Student: The target is an (S)-ureidoglycine aminohydrolase cupin domain-containing protein from Gammaproteobacteria, possibly a single domain. Its site combines aromatic, aliphatic and charged residues on strands with polar loops. The binder is a nanobody, numbered sequentially.

Target: MNIKQIEDVVSFSRSGVEPAHETVSHEKVLSGEYKSATWLHFSDEQRGFISGEWEAGACRESFASEQDEFCHILDGHVRLTDDQGNSVQYGPGESFVIPAGFSGVWENIGTVKKLFVIA

Starting binder: EVQLVESGGGVVQPGGSLRLSCAASGFSLSDYSSYWYRQAAGIERELIASITIDGDTDYVDSVKGRFTISRDNSENTMYLQMNSLRAEDTGLYYCASGPSSWHLVYLGLGLYWGQGTLVTVSS

Structure prediction before any mutation:
Amino acid sequence: MNIKQIEDVVSFSRSGVEPAHETVSHEKVLSGEYKSATWLHFSDEQRGFISGEWEAGACRESFASEQDEFCHILDGHVRLTDDQGNSVQYGPGESFVIPAGFSGVWENIGTVKKLFVIA
Amino acid sequence: EVQLVESGGGVVQPGGSLRLSCAASGFSLSDYSSYWYRQAAGIERELIASITIDGDTDYVDSVKGRFTISRDNSENTMYLQMNSLRAEDTGLYYCASGPSSWHLVYLGLGLYWGQGTLVTVSS
């Protein structure tokens, strides 16, 4: 019902969005504090759709997902470990979805940058 | 339109109790984890309690055993029962919920937010 035009299309590279910077330090961080930058390029509050970019240094963080999250790795390598200790690594150019219900550990092996969509 | 509205804040003596409510509209609390945050003067907003879609709860150490988060999906409302209140508990209390992820939630990103309700614990 809303007719959208080219001006409404959101480009991550051209949007001018400034990242939110943070030094991350809370009980689920297993590696000691790390720095992150988050670009929220698009957020539809009514539909619960969020997309953007995330960059962070080396880290390990325990987490549980209640939403599906699409990830595409732009730079760096990620190790993802489930609650049974099984691991997989992803590197630049790879895409994956962390489904709702996943619980485990996200590890940046060095600095990682990713695109993400949460829906 | 999405909205969260907190209520139940007020002035209470140390050792007292308060029950905060957070009514949601425009979405269902049954679809997301829900949270309470607080902000004392001069301190960044901190996550203090969470409840998952399945009803599992978690708390920061400073409130564990004194505060209880709960949710009533039929009323689309969540609550924070605060007992044994201390002066250090004084602050603005915010409820939050919505589509978020582990790398967003502690920063308060991706969440719907209420406007806050003030709790003052004074002797």

How do they meet?

Tutor: Mainly through the binder's CDR3 loop, which lies against the strands, while CDR1 and CDR2 reach target E66. All structures and outcomes here are computed, with no binding measured.

Student: Could you help me understand how S101Y/L104V, the first trial, affects recognition?

Tutor: Predicted recognition suffers. In CDR3, tyrosine keeps serine's hydrogen bond to target E69 and adds one to S65, while valine still meets target F116 and I118. But the binder shifts, and its I53 loses a backbone hydrogen bond to target E66. This trial alone cannot separate the substitutions.

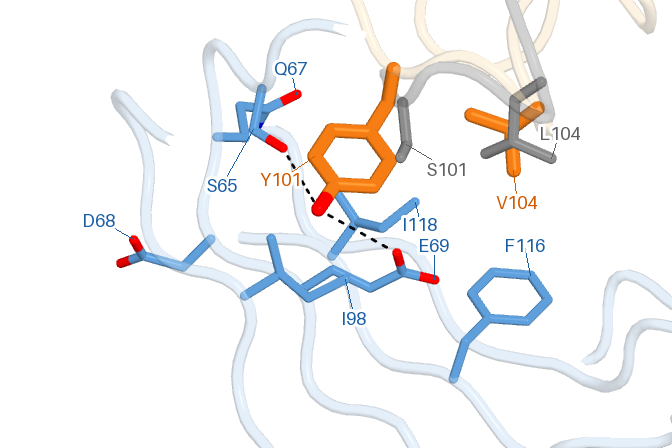
S101Y/L104V near target S65, E69, F116 and I118, with old side chains gray, new ones orange and target residues blue. The close-ups each come from a single predicted structure, whose polar contacts are dashed; the text counts only contacts that most of the models share.

Student: Would W102R be preferred over the current lead?

Tutor: No, the lead is predicted to bind far better. Its CDR3 tryptophan nestles against target W54, E61, F63 and W106, whereas the arginine variant cannot be placed reliably. That aromatic cluster probably needs a broad ring.

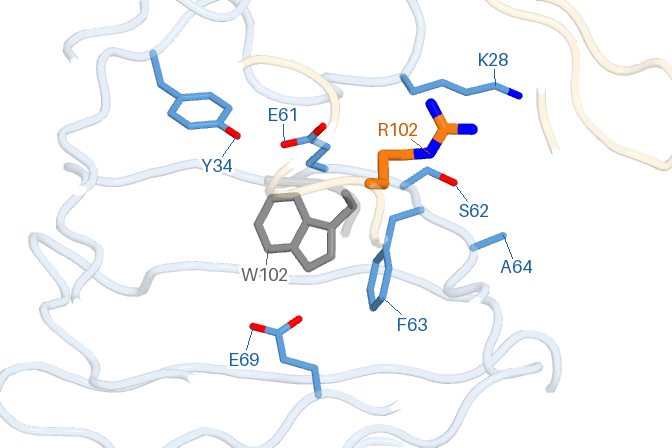
W102R near target E61, F63 and E69.

Student: In which direction does S101P push binding?

Tutor: Sharply downward, in the prediction, leaving no dependable arrangement. Proline lacks the hydroxyl that could bond to target E69, and may also distort the loop.

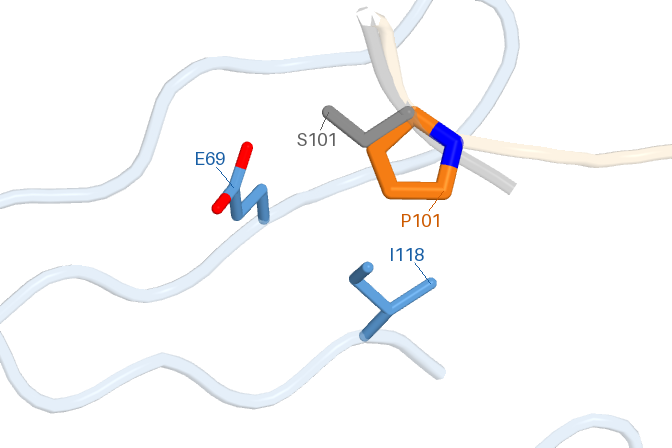
S101P near target E69 and I118.

Student: Does S101F hurt or help?

Tutor: It hurts predicted binding. The ring touches target F63, S65, E69 and I118 but forfeits the E69 hydrogen bond. Binder S33 and I53 also lose backbone bonds to target E66.

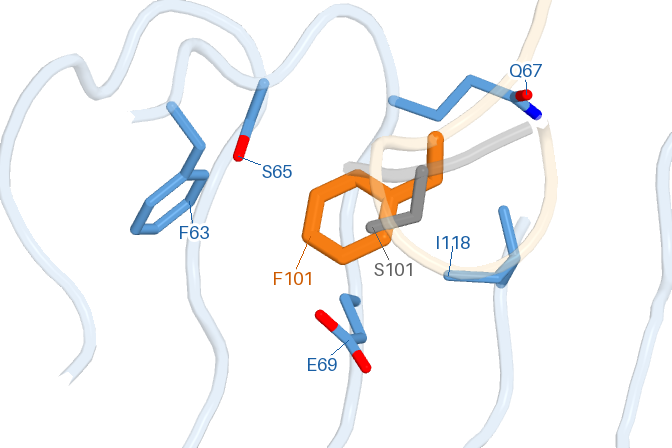
S101F near target F63, S65, E69 and I118.

Student: How does S101Y alone affect recognition?

Tutor: Modelled recognition suffers. Tyrosine keeps target I118 but loses the E69 bond, and the binder moves, drawing its P99 off target G48 and I50. Position 101 seems to accommodate rings poorly.

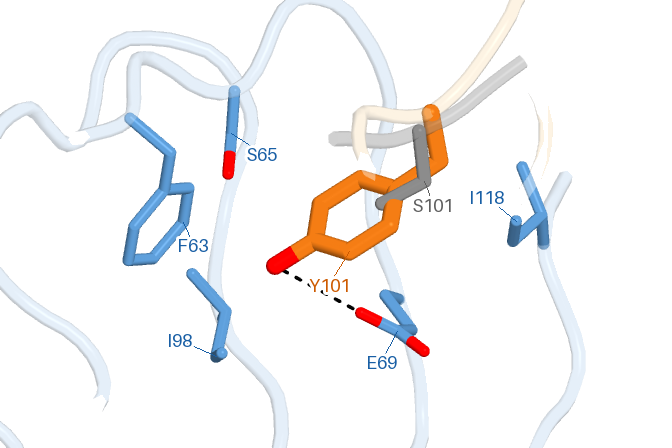
S101Y near target F63, E69 and I118.

Student: Would D58Q engage the target better than the current lead?

Tutor: No, the prediction prefers the lead. This CDR2 substitution removes a negative charge near target E27, which sounds attractive, but glutamine only grazes E27 and K28. The contacts leave the decline unexplained.

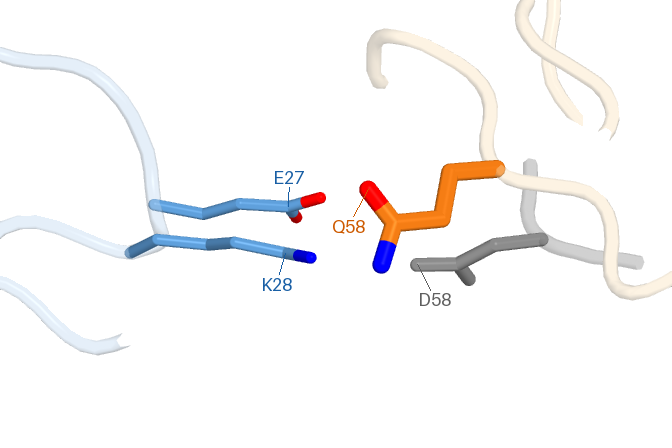
D58Q near target E27 and K28.

Student: Which way does P99K push binding?

Tutor: Upward, as computed, making it the current lead. In CDR3, proline lies against target G48 and I50; lysine keeps G48 and reaches Q67 and A119. Binder Y112 also gains a hydrogen bond to the target's Q46 backbone. Longer reach or a freer backbone may be responsible.

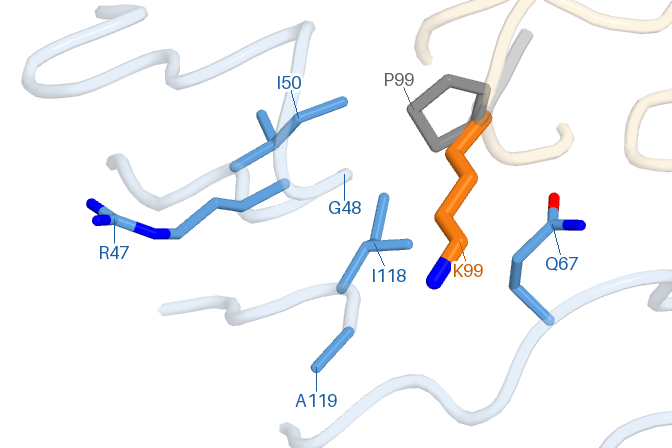
P99K near target G48, I50, Q67 and A119.

Student: Tell me whether Y32R/H103F hurts or helps.

Tutor: It hurts expected binding. CDR1 position 32 stays peripheral. In CDR3, histidine hydrogen-bonds to target E69 and K114; phenylalanine occupies the same spot but cannot form those bonds. That is the likelier cause, though neither substitution is isolated.

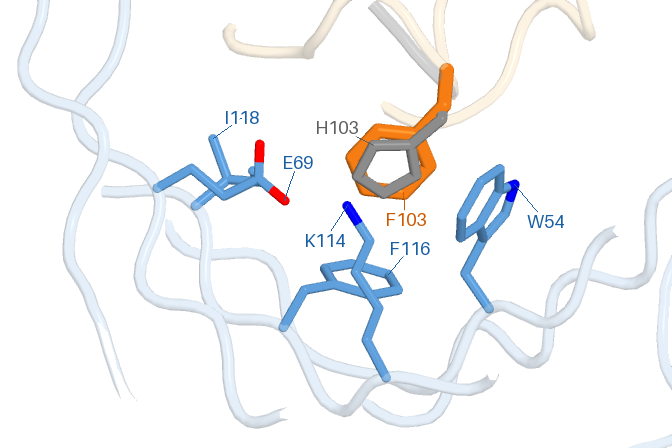
H103F near target W54, E69, K114 and F116.

Student: What does S100F do to recognition?

Tutor: Predicted recognition suffers greatly. This CDR3 serine bonds through its backbone to target Q67, whereas phenylalanine engages A64 and E66. The binder shifts, losing the I53 bond to target E66 and the D58 salt bridge to target K28. The bulk plausibly displaces CDR2.

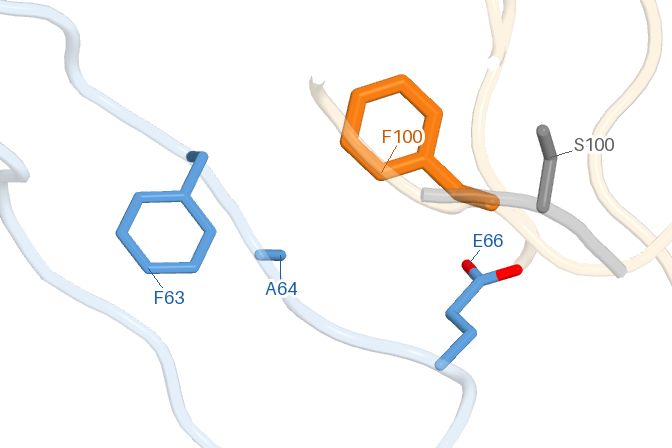
S100F near target F63, A64 and E66, with the old binder superimposed on the new pose.

Student: Would L104F be preferred over the current lead?

Tutor: No, the lead is expected to bind far better. Leucine fits against target F116 and I118, while phenylalanine yields no trustworthy placement. Both are hydrophobic, so size or shape probably matters.

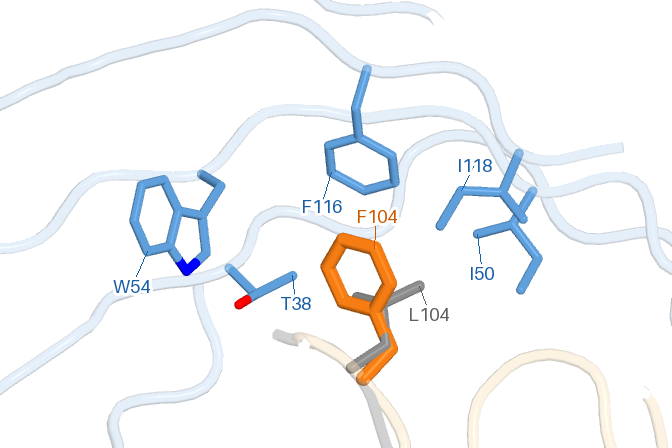
L104F near target I50, F116 and I118.

Student: Where does H103W/Y112L send binding?

Tutor: Steeply downward, by prediction. Tryptophan keeps the hydrogen bond to target E69 but not K114, and binder W102 loses touch with target W54. At the end of CDR3, leucine gives up tyrosine's bonds to the target backbone at E45 and Q46. Either substitution could be costly.

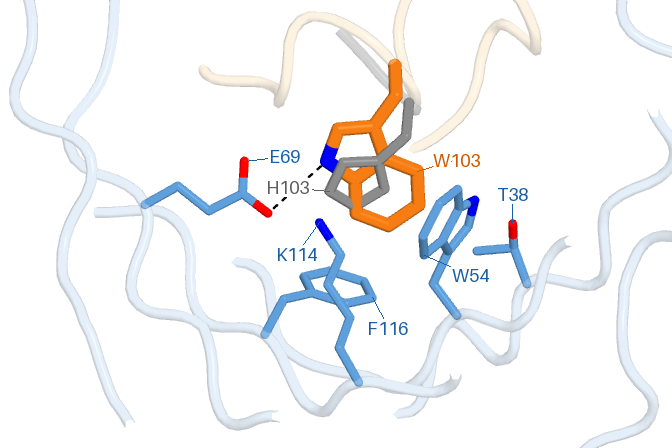
H103W near target W54, E69, K114 and F116.

Student: Does Y106G hurt or help?

Tutor: It helps predicted binding and joins P99K in the current lead. The CDR3 tyrosine leans on target H26, whereas glycine merely brushes E22, and binder L109 gains contact with target A20. These contacts do not clearly explain the gain.

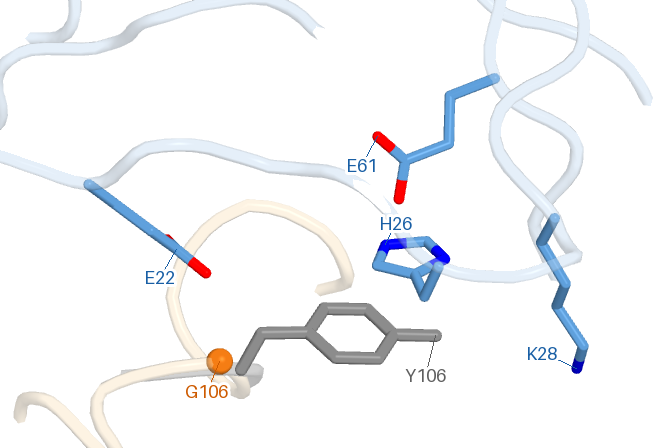
Y106G near target E22 and H26.

Student: Could you explain the effect of G106Y/L109Y on recognition?

Tutor: Modelled recognition improves, and this becomes the current lead. The binder repositions, and the restored Y106 now meets target E22, V24, H26 and K28 and hydrogen-bonds to E61. CDR3 position 109 trades target A20 and T38 for I50. Binder L47 and D58 gain bonds to target H26, although CDR2 loses contacts with target E66.

Relative to the earlier P99K lead, only L109Y differs, suggesting that it favors an orientation that makes better use of Y106.

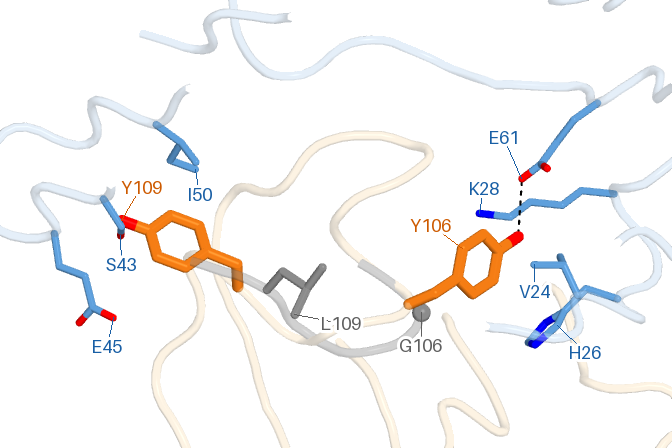
G106Y/L109Y near target V24, H26, K28, I50 and E61.

Student: Would L107K be the better choice for engaging the target?

Tutor: No, the current lead is predicted to bind better. Its CDR3 leucine spans target A20, E22 and T38. Lysine retains only E22, and the binder shifts, losing bonds to target H26. Nonpolar coverage seems more useful here than an opposite charge.

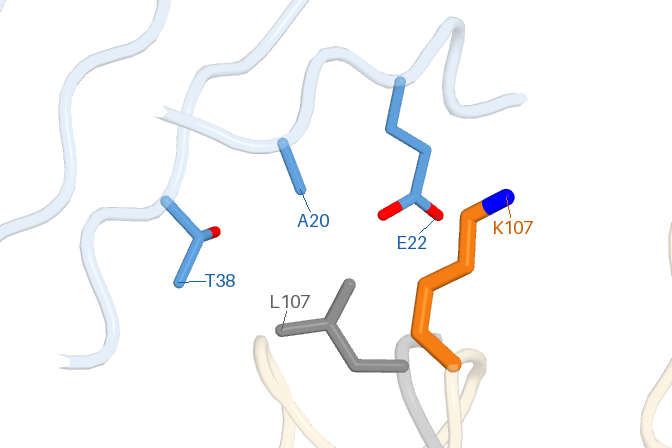
L107K near target A20, E22 and T38.

Student: In which direction does D58S move binding?

Tutor: Downward, as modelled. Aspartate now hydrogen-bonds to target H26 and the backbone of E27 and K28. Serine touches the latter two without those bonds, which apparently outweigh the repulsion from E27.

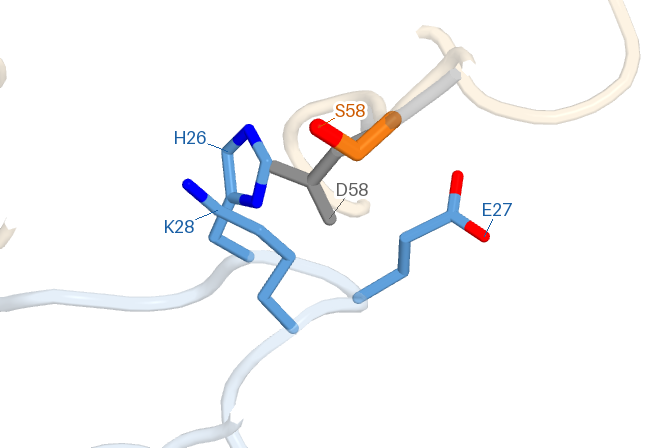
D58S near target H26, E27 and K28.

Student: Say whether S100L hurts or helps.

Tutor: It hurts predicted binding badly. Leucine keeps serine's backbone bonding to target E66 and adds contact with A64, but binder framework residues L47 and V60 lose their bonds to target H26. As with phenylalanine, local bulk seems to cost distant contacts.

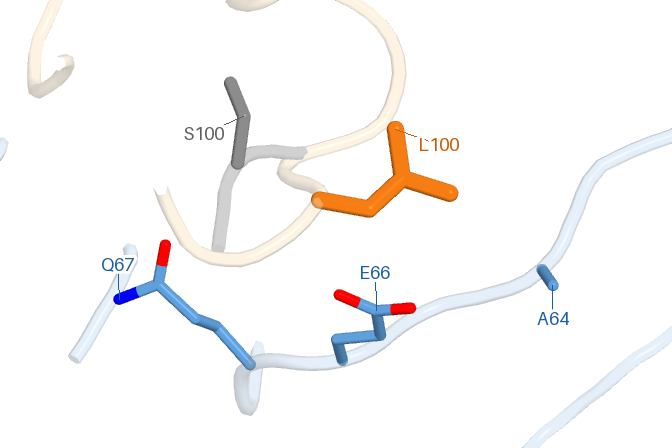
S100L near target A64, E66 and Q67.

Student: How does recognition respond to T57N/L104Y?

Tutor: It suffers severely in the prediction. CDR2 position 57 stays marginal. Tyrosine keeps leucine's partners but also bonds to target E69 and K114, which binder H103 uses in the lead, and framework bonds to target H26 disappear. Crowding at 104 would fit L104F too, though T57N may contribute.

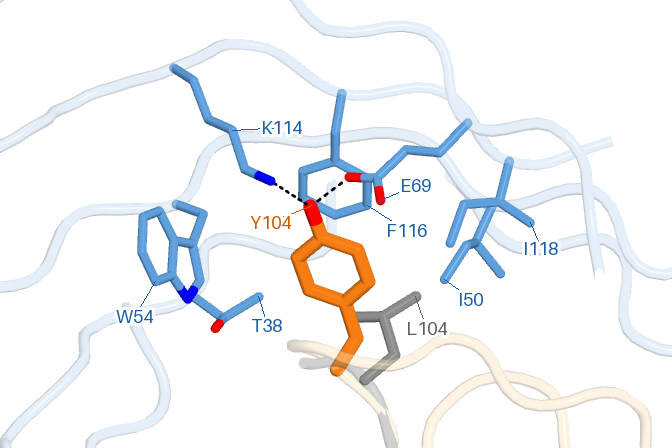
L104Y near target I50, W54, E69 and K114.

Student: Would G98L/Y106R be preferred over the current lead?

Tutor: No, the lead's computed binding is far better, and the variant finds no convincing placement. In CDR3, G98 hardly reaches target E66, but leucine could strain the loop. Arginine replaces the ring lying between target H26 and E61. Their effects cannot be separated.

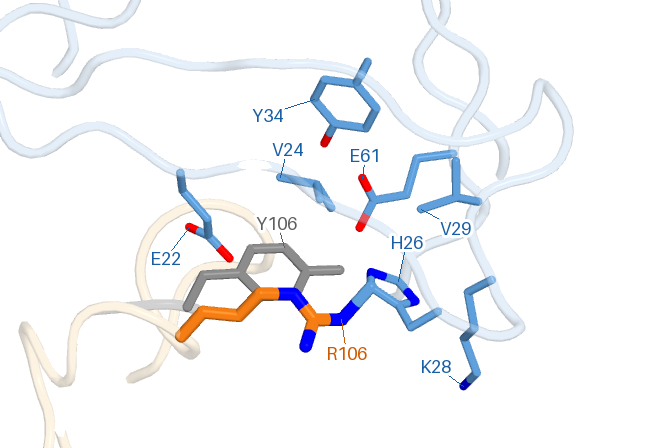
Y106R near target E22, V24, H26, K28 and E61.

Student: Which design ranks highest overall?

Tutor: The one carrying P99K/L109Y. Its predicted binding is far better than the start's, and its interface is modelled with confidence.

Final binder: EVQLVESGGGVVQPGGSLRLSCAASGFSLSDYSSYWYRQAAGIERELIASITIDGDTDYVDSVKGRFTISRDNSENTMYLQMNSLRAEDTGLYYCASGKSSWHLVYLGYGLYWGQGTLVTVSS

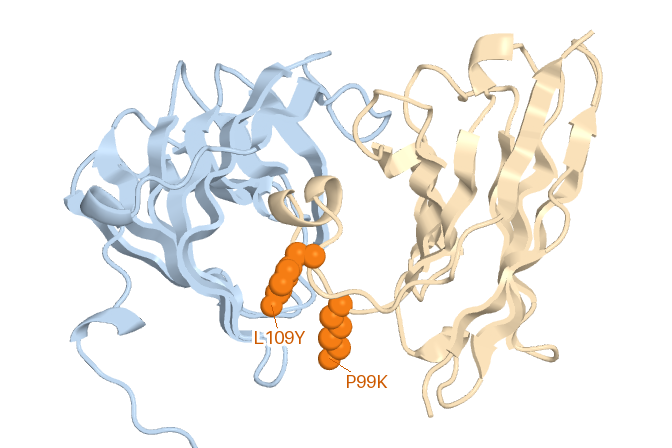
The final complex, with the target pale blue, the binder pale orange and the P99K/L109Y side chains as orange spheres.

Student: So what does this target want from a binder?

Tutor: The predictions favor a CDR3 fitted closely to the strands. Binder W102 supplies a broad ring for target W54, F63 and W106. Binder H103 offers a polar ring that bonds to target E69 and K114, and L104 a medium aliphatic side chain for target I50, F116 and I118.

Around that core, they favor a long K99 beside target E66 and Q67, Y106 bonding to target E61, nonpolar L107 across target A20 and T38, and aromatic Y109 against target I50. Binder D58 and the nearby framework hold the target's S25 to K28 loop through hydrogen bonds.

They disfavor replacing the small serines at binder positions 100 and 101 with bulk, or putting proline at 101, aromatic rings at 104, positive charges at 102 or 107, or glutamine or serine at 58. Extra local contact often comes with losses elsewhere, so judge each substitution across the whole interface.